The target was a bacterial carrier domain-containing protein.

Target sequence: MNKHLVSVLADVFGVRGDQIAIDLTKENLGSWDSLKQMDLVVSLEREFNILLDIQDIVKMNSVKNIIEVLNGKGVELGV

Starting antibody Fv, numbered sequentially along each chain: VH: QVQLVQSGAEVKKPGASVKVSCKASGYNFTLDDINWMRQAPGQGLEWMGWILIPLDFRKYADKFQGRVTFTLDTSISTAYMELSRLRSDDTAVYYCARIVYTPEFKDYWGQGTLVTVSS VL: DVVMTQSPLSLPVTLGQPASISCRSSQSLLPSKTKIIFHWYLQKPGQSPQLLIYKVSNRASGVPDRFSGSGSGTDFTLKISRVEAEDVGVYYCMQYSRLFTTFGQGTKLEIK

Modelled complex:
Amino acid sequence: MNKHLVSVLADVFGVRGDQIAIDLTKENLGSWDSLKQMDLVVSLEREFNILLDIQDIVKMNSVKNIIEVLNGKGVELGV
Amino acid sequence: QVQLVQSGAEVKKPGASVKVSCKASGYNFTLDDINWMRQAPGQGLEWMGWILIPLDFRKYADKFQGRVTFTLDTSISTAYMELSRLRSDDTAVYYCARIVYTPEFKDYWGQGTLVTVSS
Amino acid sequence: DVVMTQSPLSLPVTLGQPASISCRSSQSLLPSKTKIIFHWYLQKPGQSPQLLIYKVSNRASGVPDRFSGSGSGTDFTLKISRVEAEDVGVYYCMQYSRLFTTFGQGTKLEIK
Repeated sequence: MNKHLVSVLADVFGVRGDQIAIDLTKENLGSWDSLKQMDLVVSLEREFNILLDIQDIVKMNSVKNIIEVLNGKGVELGV
Repeated sequence: QVQLVQSGAEVKKPGASVKVSCKASGYNFTLDDINWMRQAPGQGLEWMGWILIPLDFRKYADKFQGRVTFTLDTSISTAYMELSRLRSDDTAVYYCARIVYTPEFKDYWGQGTLVTVSS
Repeated sequence: DVVMTQSPLSLPVTLGQPASISCRSSQSLLPSKTKIIFHWYLQKPGQSPQLLIYKVSNRASGVPDRFSGSGSGTDFTLKISRVEAEDVGVYYCMQYSRLFTTFGQGTKLEIK
């Protein structure tokens, strides 16, 4: 997984980078609440120089979906 | 057809509260945001804050922090703005708006609600 | 706290002549890593504001091509190539930075 993305997600969710896996979801990570979702949005927009719309924000409920949203915005993640 | 329809004009005394409603139709209200603005007579637009409905996330402009509350009734697709401890300088037209940042969608503004605060 | 300053605040224009409205932000809206949305709104007499130009230079649906927007950084401009009677109203610039929205003071366009 892209190291830059892992670092951003770990900082937002307050977890270790080794806890960031493609199967991590809002359901199985209890610290992923609405405040963290907005922190996620602001952090991704800043770090990847993109703009997320509301449909993107709602879709980002798993690391898998975060990657899909970033790919759809033309972010190169090295996969 | 997308519409935002606001509640009617209100006259209030200083110290009272007002609650303005904004009923959405023609789209999925639960997947959007609502911004609140006001405009005093002869003055410019002033942003009061917004609610991102899917996240139940609220941000209030600093000027209104502590006096304004945004609430929802999703069963009737309605957003509310309540402003407390009214002063005469709160006399304004209050707007709700769906502000869209993509080319696929349009902005929609409510028709405005005049709130008059007088003794 | 981003402050949006419009100039002029009052703009009397002869029909058929060009008009220009400027908006300056207190902080650079570009080229920071944070994407910031900049829009122009028109409020015609007795109406709610309506989107005129989105994302600096894109005309909203139904907006005539005599309207154009430009700018970057701290300085943004709305131009009307030939003013018509229907263009009367108050023009607002607006910025959005995800957590705040700020309007300029408004520019009242009138036919002289």

Every structure and outcome here was a computed prediction, not a measurement.

The first round paired heavy-chain P54N with light-chain I37D. The proline, in CDR-H2, had rested against target V58, and the isoleucine, in CDR-L1, against target L51. The modelled interface deteriorated sharply, and both replacements were dropped. The variant had no reliable pose. Polar or charged groups facing hydrophobic side chains probably lost water without gaining partners, though the damage could not be assigned to either replacement alone.

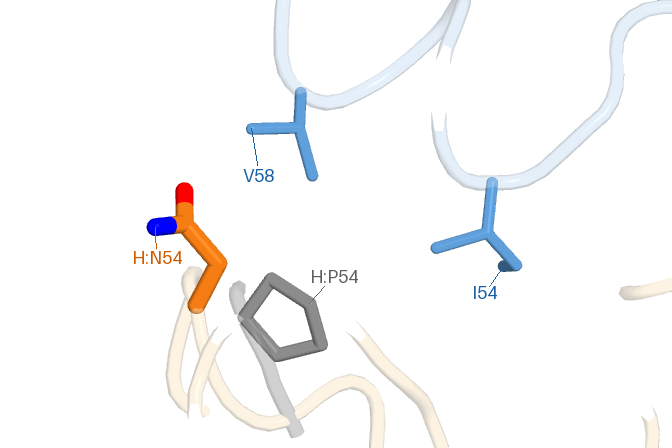
Heavy-chain P54N near target I54 and V58, with the old side chain gray, the new one orange and target residues blue. Throughout, dashed lines are the polar contacts of just the one model drawn; the discussion ignores those that don't recur across predictions.

Round two tried light-chain P31D, at a CDR-L1 proline that had no consistent contact with the target. The modelled interface improved, making this the best design so far. The aspartate made no lasting contact either, but light-chain K35 exchanged its packing on target N49 and I50 for a hydrogen bond to N49. Removing proline's backbone constraint may have let the loop settle differently.

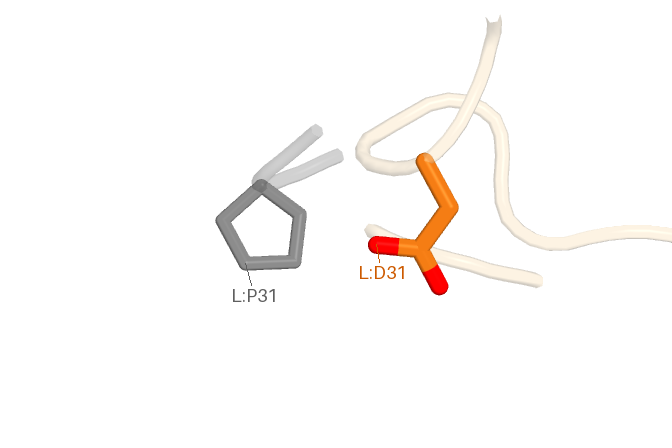
Light-chain P31D, with the old binder overlaid on the new pose and no target residue near enough to draw.

Next came heavy-chain L55W, replacing a CDR-H2 leucine nestled against target Q37, M38 and I57. A large deterioration of the modelled interface followed, so leucine stayed. The variant could not be placed with confidence. Tryptophan is also hydrophobic, but its rigid double ring was probably too bulky for the space that leucine filled.

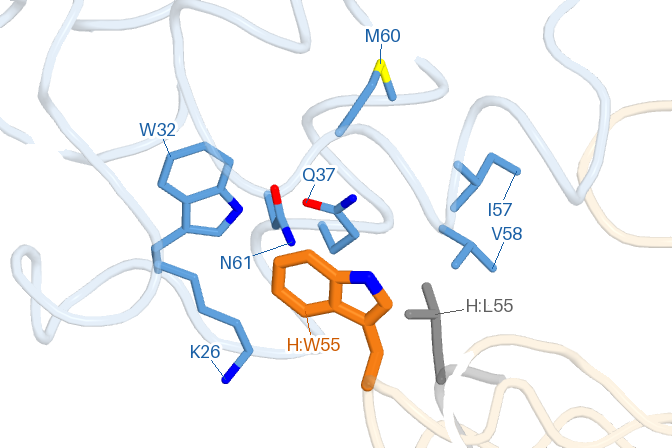
Heavy-chain L55W among target residues including W32, Q37, I57 and V58.

Round four combined heavy-chain F57S and light-chain R98G. The CDR-H2 phenylalanine had lain against target M38. The CDR-L3 arginine had packed against target M38, V41 and V42, formed a salt bridge with E45 and hydrogen-bonded to the backbone of target L52. The modelled interface deteriorated severely, and the pair was discarded. No dependable pose emerged. Stripping away both nonpolar surface and polar anchoring was the likely cause, although the two replacements were not tested separately.

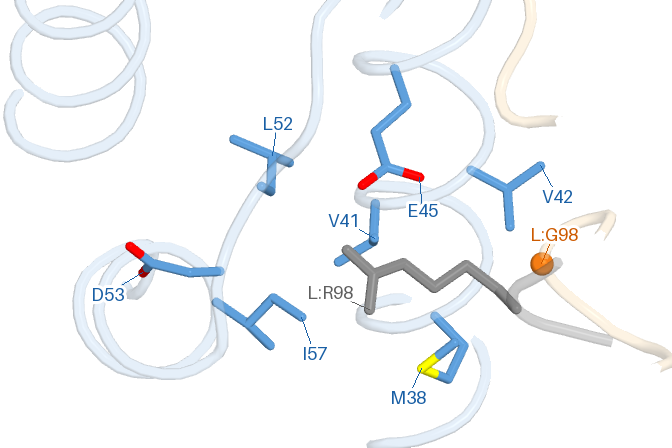
Light-chain R98G, overlaid on the earlier pose, with target residues including M38, V41, V42, E45 and L52.

In round five, heavy-chain L31Y in CDR-H1 accompanied heavy-chain P54V. Both old residues had leaned on target V58. This time the modelled interface deteriorated, and neither replacement was kept. The tyrosine reached target I54, Q55 and V58, while the valine still met V58, so a wider footprint did not mean a better fit. The larger ring may have sat awkwardly, or CDR-H2 may have needed proline's rigidity.

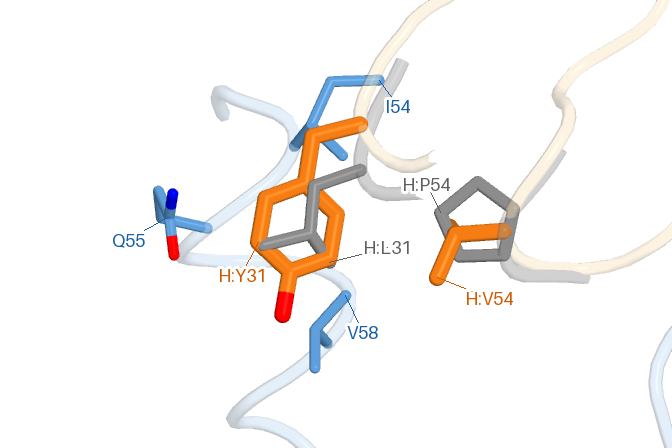
Heavy-chain L31Y and P54V beside target I54, Q55 and V58.

Round six introduced light-chain S32K and K33R in CDR-L1, where the serine had grazed target R46 and the lysine had grazed V42 and R46. The modelled interface deteriorated, leaving the best design so far unchanged. Both new residues only brushed R46, and heavy-chain Y101 and light-chain K35 lost their packing against target L51. Extra positive charge beside a target arginine may have displaced the loop.

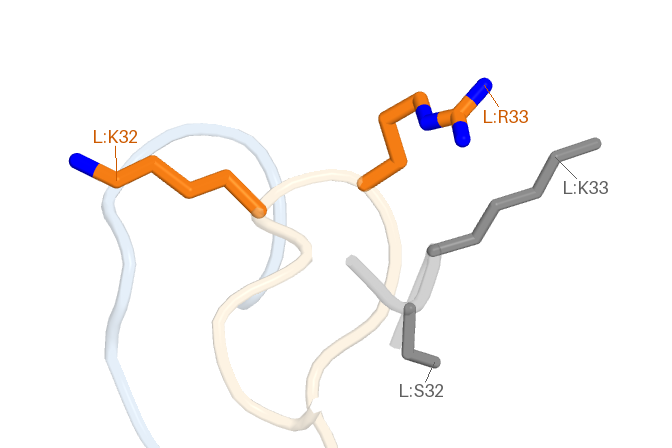
Light-chain S32K and K33R, with the old binder overlaid on the new pose and no target residue within drawing range.

Light-chain T34V and I37L made up round seven. In CDR-L1, the threonine had sat against target V42 and the isoleucine against target L51. Together they improved the modelled interface and were carried forward. Each new residue kept the same partner, and heavy-chain L31 gained packing on target I54. Valine has a methyl where threonine has a hydroxyl, which plausibly suited the nonpolar V42, but leucine's different branching could equally have contributed.

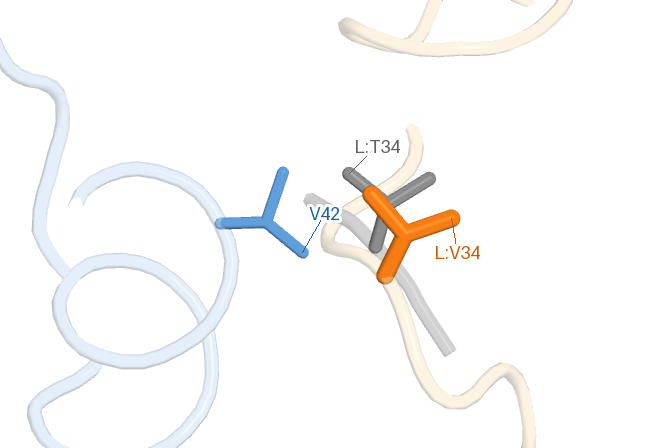
Light-chain T34V beside target V42.

Round eight tested heavy-chain T102G in CDR-H3. In the best design so far, this threonine had no persistent partner on the target. The modelled interface stayed about the same, and threonine was retained. Glycine skimmed target L51 and L52. Elsewhere, heavy-chain L52 picked up target M38, while packing was lost between heavy-chain L31 and target I54 and between light-chain K35 and target E45. These shifts may have cancelled out.

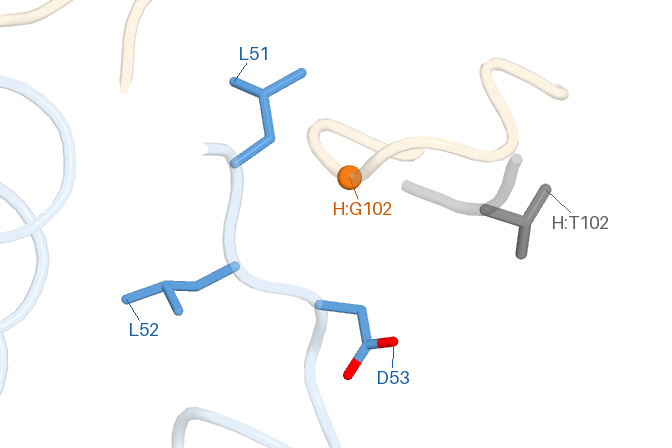
Heavy-chain T102G near target L51, L52 and D53, with the old binder overlaid on the new pose.

In round nine, heavy-chain D32S replaced a CDR-H1 aspartate that made only glancing contact with target I54. The modelled interface improved, and serine joined the best design so far. It touched I54 just as lightly, while light-chain L99 in CDR-L3 gained packing against target V42. Removing a charge from the edge of a hydrophobic patch may have made that patch easier to bury.

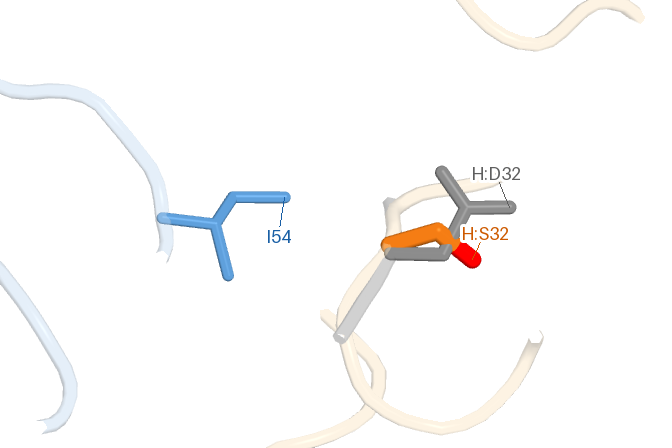
Heavy-chain D32S beside target I54.

Round ten brought together heavy-chain D33S and L52K. The CDR-H1 aspartate had lightly touched target I54, and the CDR-H2 leucine had packed against it. The modelled interface deteriorated greatly, and both were set aside. There was no trustworthy pose to inspect. Burying a charged lysine against I54 was a plausible cause, though the loss of the aspartate could also have mattered.

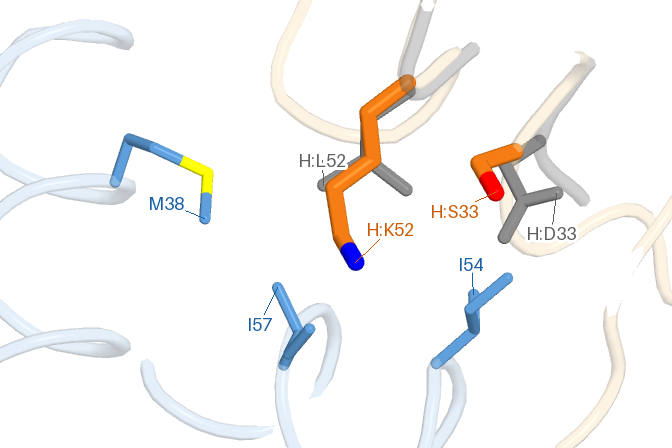
Heavy-chain D33S and L52K, overlaid on the earlier pose, near target M38, I54 and I57.

Round eleven made the heavy-chain replacement S32V, at the serine that grazed target I54. With valine the modelled interface deteriorated, so serine remained. Valine still only brushed I54. Heavy-chain D33 gained packing on I54, and heavy-chain Y101 packed against and hydrogen-bonded to target E45, but light-chain K35 and L99 lost target I50 and V42, respectively. Since serine outdid both aspartate and valine, the position seemed to prefer a small, polar, uncharged residue.

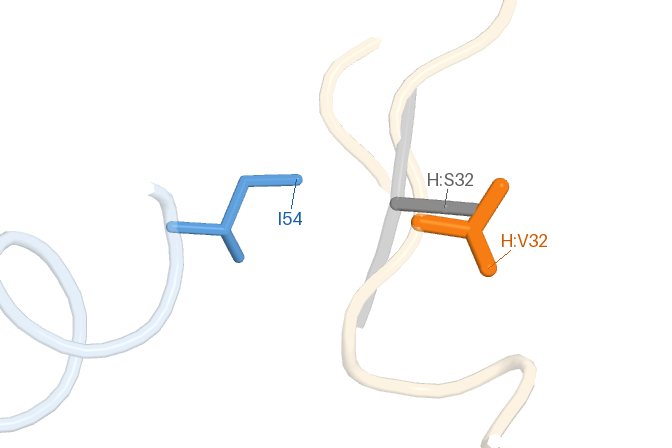
Heavy-chain S32V next to target I54.

Light-chain L30N and K35L followed in round twelve. In CDR-L1, the leucine's backbone had hydrogen-bonded to target R46, while the lysine had lain along target E45, I50 and L51 and hydrogen-bonded to N49. The modelled interface changed little, and the pair was not adopted. Asparagine preserved the backbone bond. The new leucine held E45 and L51 but not N49 or I50, and light-chain L99 lost target V42. The lysine's hydrocarbon stem may have mattered more than its charged tip.

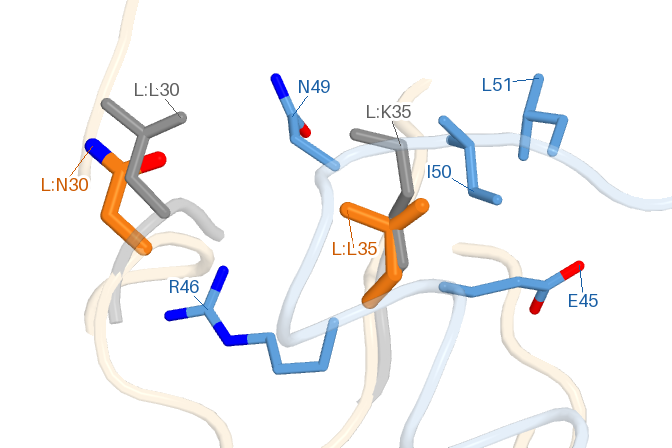
Light-chain L30N and K35L with target E45, R46, N49, I50 and L51.

Round thirteen tried light-chain L30H alone, at the same leucine whose backbone bonded to target R46. The modelled interface held roughly level, and leucine was kept. Histidine made the same hydrogen bond, which ran through the main chain and so probably depended little on the side chain.

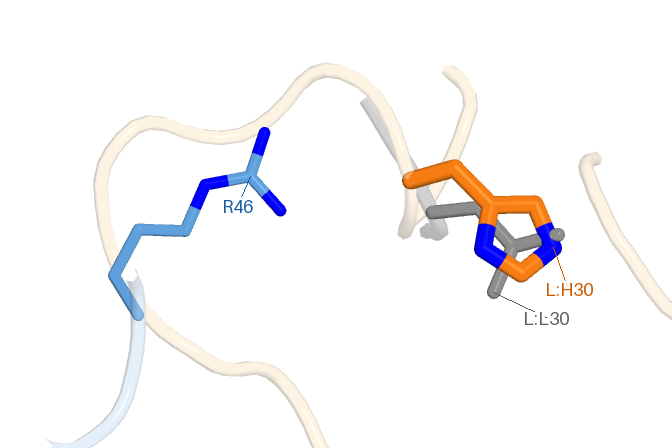
Light-chain L30H beside target R46.

In round fourteen, heavy-chain L52Q replaced the CDR-H2 leucine resting on target I54. The result was a steep deterioration of the modelled interface, and glutamine was rejected. It still packed against I54, so the contacts alone did not explain the loss. A polar amide was probably costly to bury there, a reading consistent with the earlier pair that put lysine at this position.

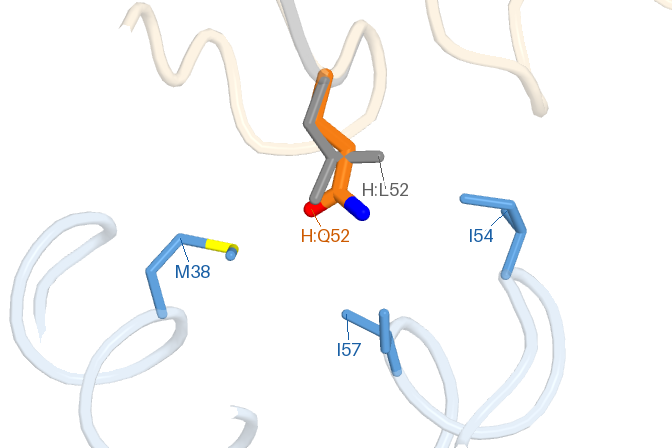
Heavy-chain L52Q near target M38, I54 and I57.

Round fifteen turned to heavy-chain F105L, at a CDR-H3 phenylalanine without a regular target contact. The modelled interface was essentially unchanged, and the best design so far stood. Leucine found no steady partner either. Heavy-chain Y101 gained packing and a hydrogen bond with target E45, perhaps offsetting the loss of the light-chain L30 backbone bond to target R46 and of light-chain K35 packing on target I50.

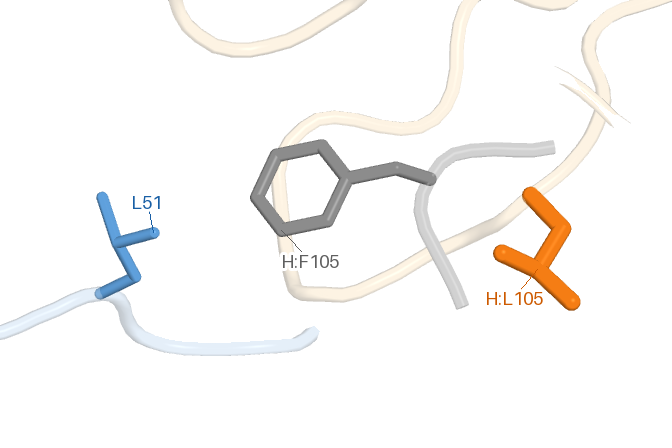
Heavy-chain F105L with target L51.

Light-chain L37Y, in round sixteen, replaced the CDR-L1 leucine lying against target L51. It caused the modelled interface to deteriorate and was not retained. Tyrosine kept the L51 contact, but light-chain K35 lost its packing on target I50 and L51. The ring may have crowded this neighbour at a site that had accommodated both isoleucine and leucine.

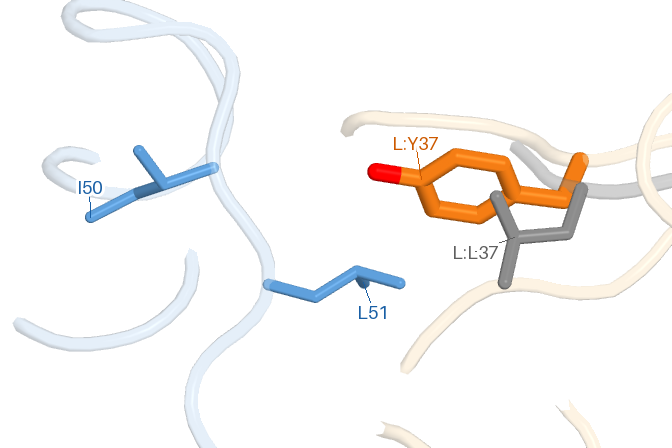
Light-chain L37Y beside target I50 and L51.

Round seventeen reversed a charge with light-chain K33E, where the CDR-L1 lysine had skimmed target V42 and R46. The modelled interface remained much as it was, and lysine stayed. Glutamate made the same faint contacts and formed no salt bridge with R46, suggesting that this side chain was too peripheral for its charge to matter much.

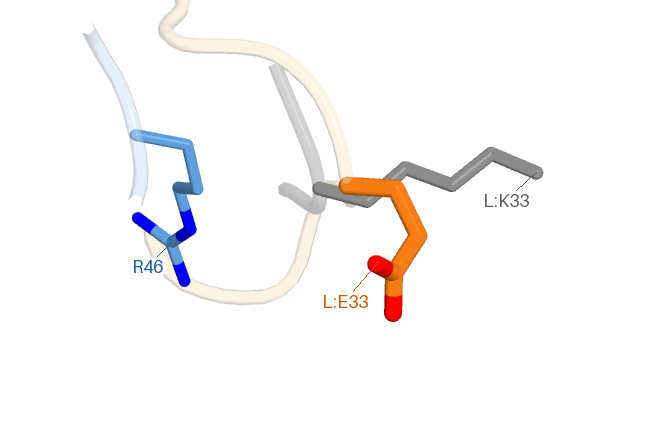
Light-chain K33E near target R46.

The best design overall came from round nine and carried heavy-chain D32S with light-chain P31D, T34V and I37L. Its modelled interface was greatly improved over the start and was predicted with confidence.

Its sequence was: VH: QVQLVQSGAEVKKPGASVKVSCKASGYNFTLSDINWMRQAPGQGLEWMGWILIPLDFRKYADKFQGRVTFTLDTSISTAYMELSRLRSDDTAVYYCARIVYTPEFKDYWGQGTLVTVSS VL: DVVMTQSPLSLPVTLGQPASISCRSSQSLLDSKVKILFHWYLQKPGQSPQLLIYKVSNRASGVPDRFSGSGSGTDFTLKISRVEAEDVGVYYCMQYSRLFTTFGQGTKLEIK

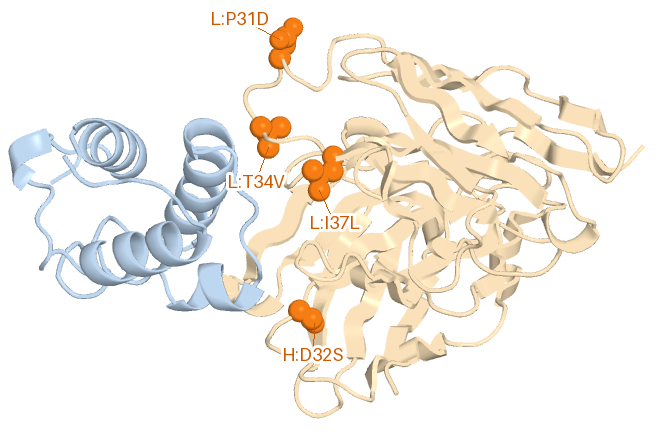
The whole final complex, with the target pale blue, the binder pale orange and side chains that differ from the start as orange spheres.

Taken together, the predictions favored a binder that covered the target's hydrophobic helical surfaces with well-sized nonpolar side chains. CDR-H2 supplied much of this cover: heavy-chain W50 met target M38, heavy-chain F57 met L35 and M38, heavy-chain L52 met I54, heavy-chain P54 met V58, and heavy-chain L55 met Q37 and I57. The evidence was clearest for the two leucines, each tested alone. At the edge of this patch, heavy-chain position 32 did best with a small, neutral serine.

The favored light-chain residues were aliphatic V34 and L99 against target V42, and L37 against target L51, which heavy-chain Y101 and T102 also covered. Light-chain R98 offered a long, positively charged side chain that combined packing with a salt bridge to target E45 and a hydrogen bond to the target L52 backbone. Aspartate was preferred to proline at light-chain position 31, while light-chain positions 30, 33 and 35 tolerated some change.

The predictions argued against polar residues at heavy-chain position 52 and large aromatic rings at heavy-chain 55 or light-chain 37. Less certainly, because the replacements came in pairs, they also disfavored losing heavy-chain P54, heavy-chain F57 or light-chain R98, placing an acid against target L51, and adding positive charge near target R46.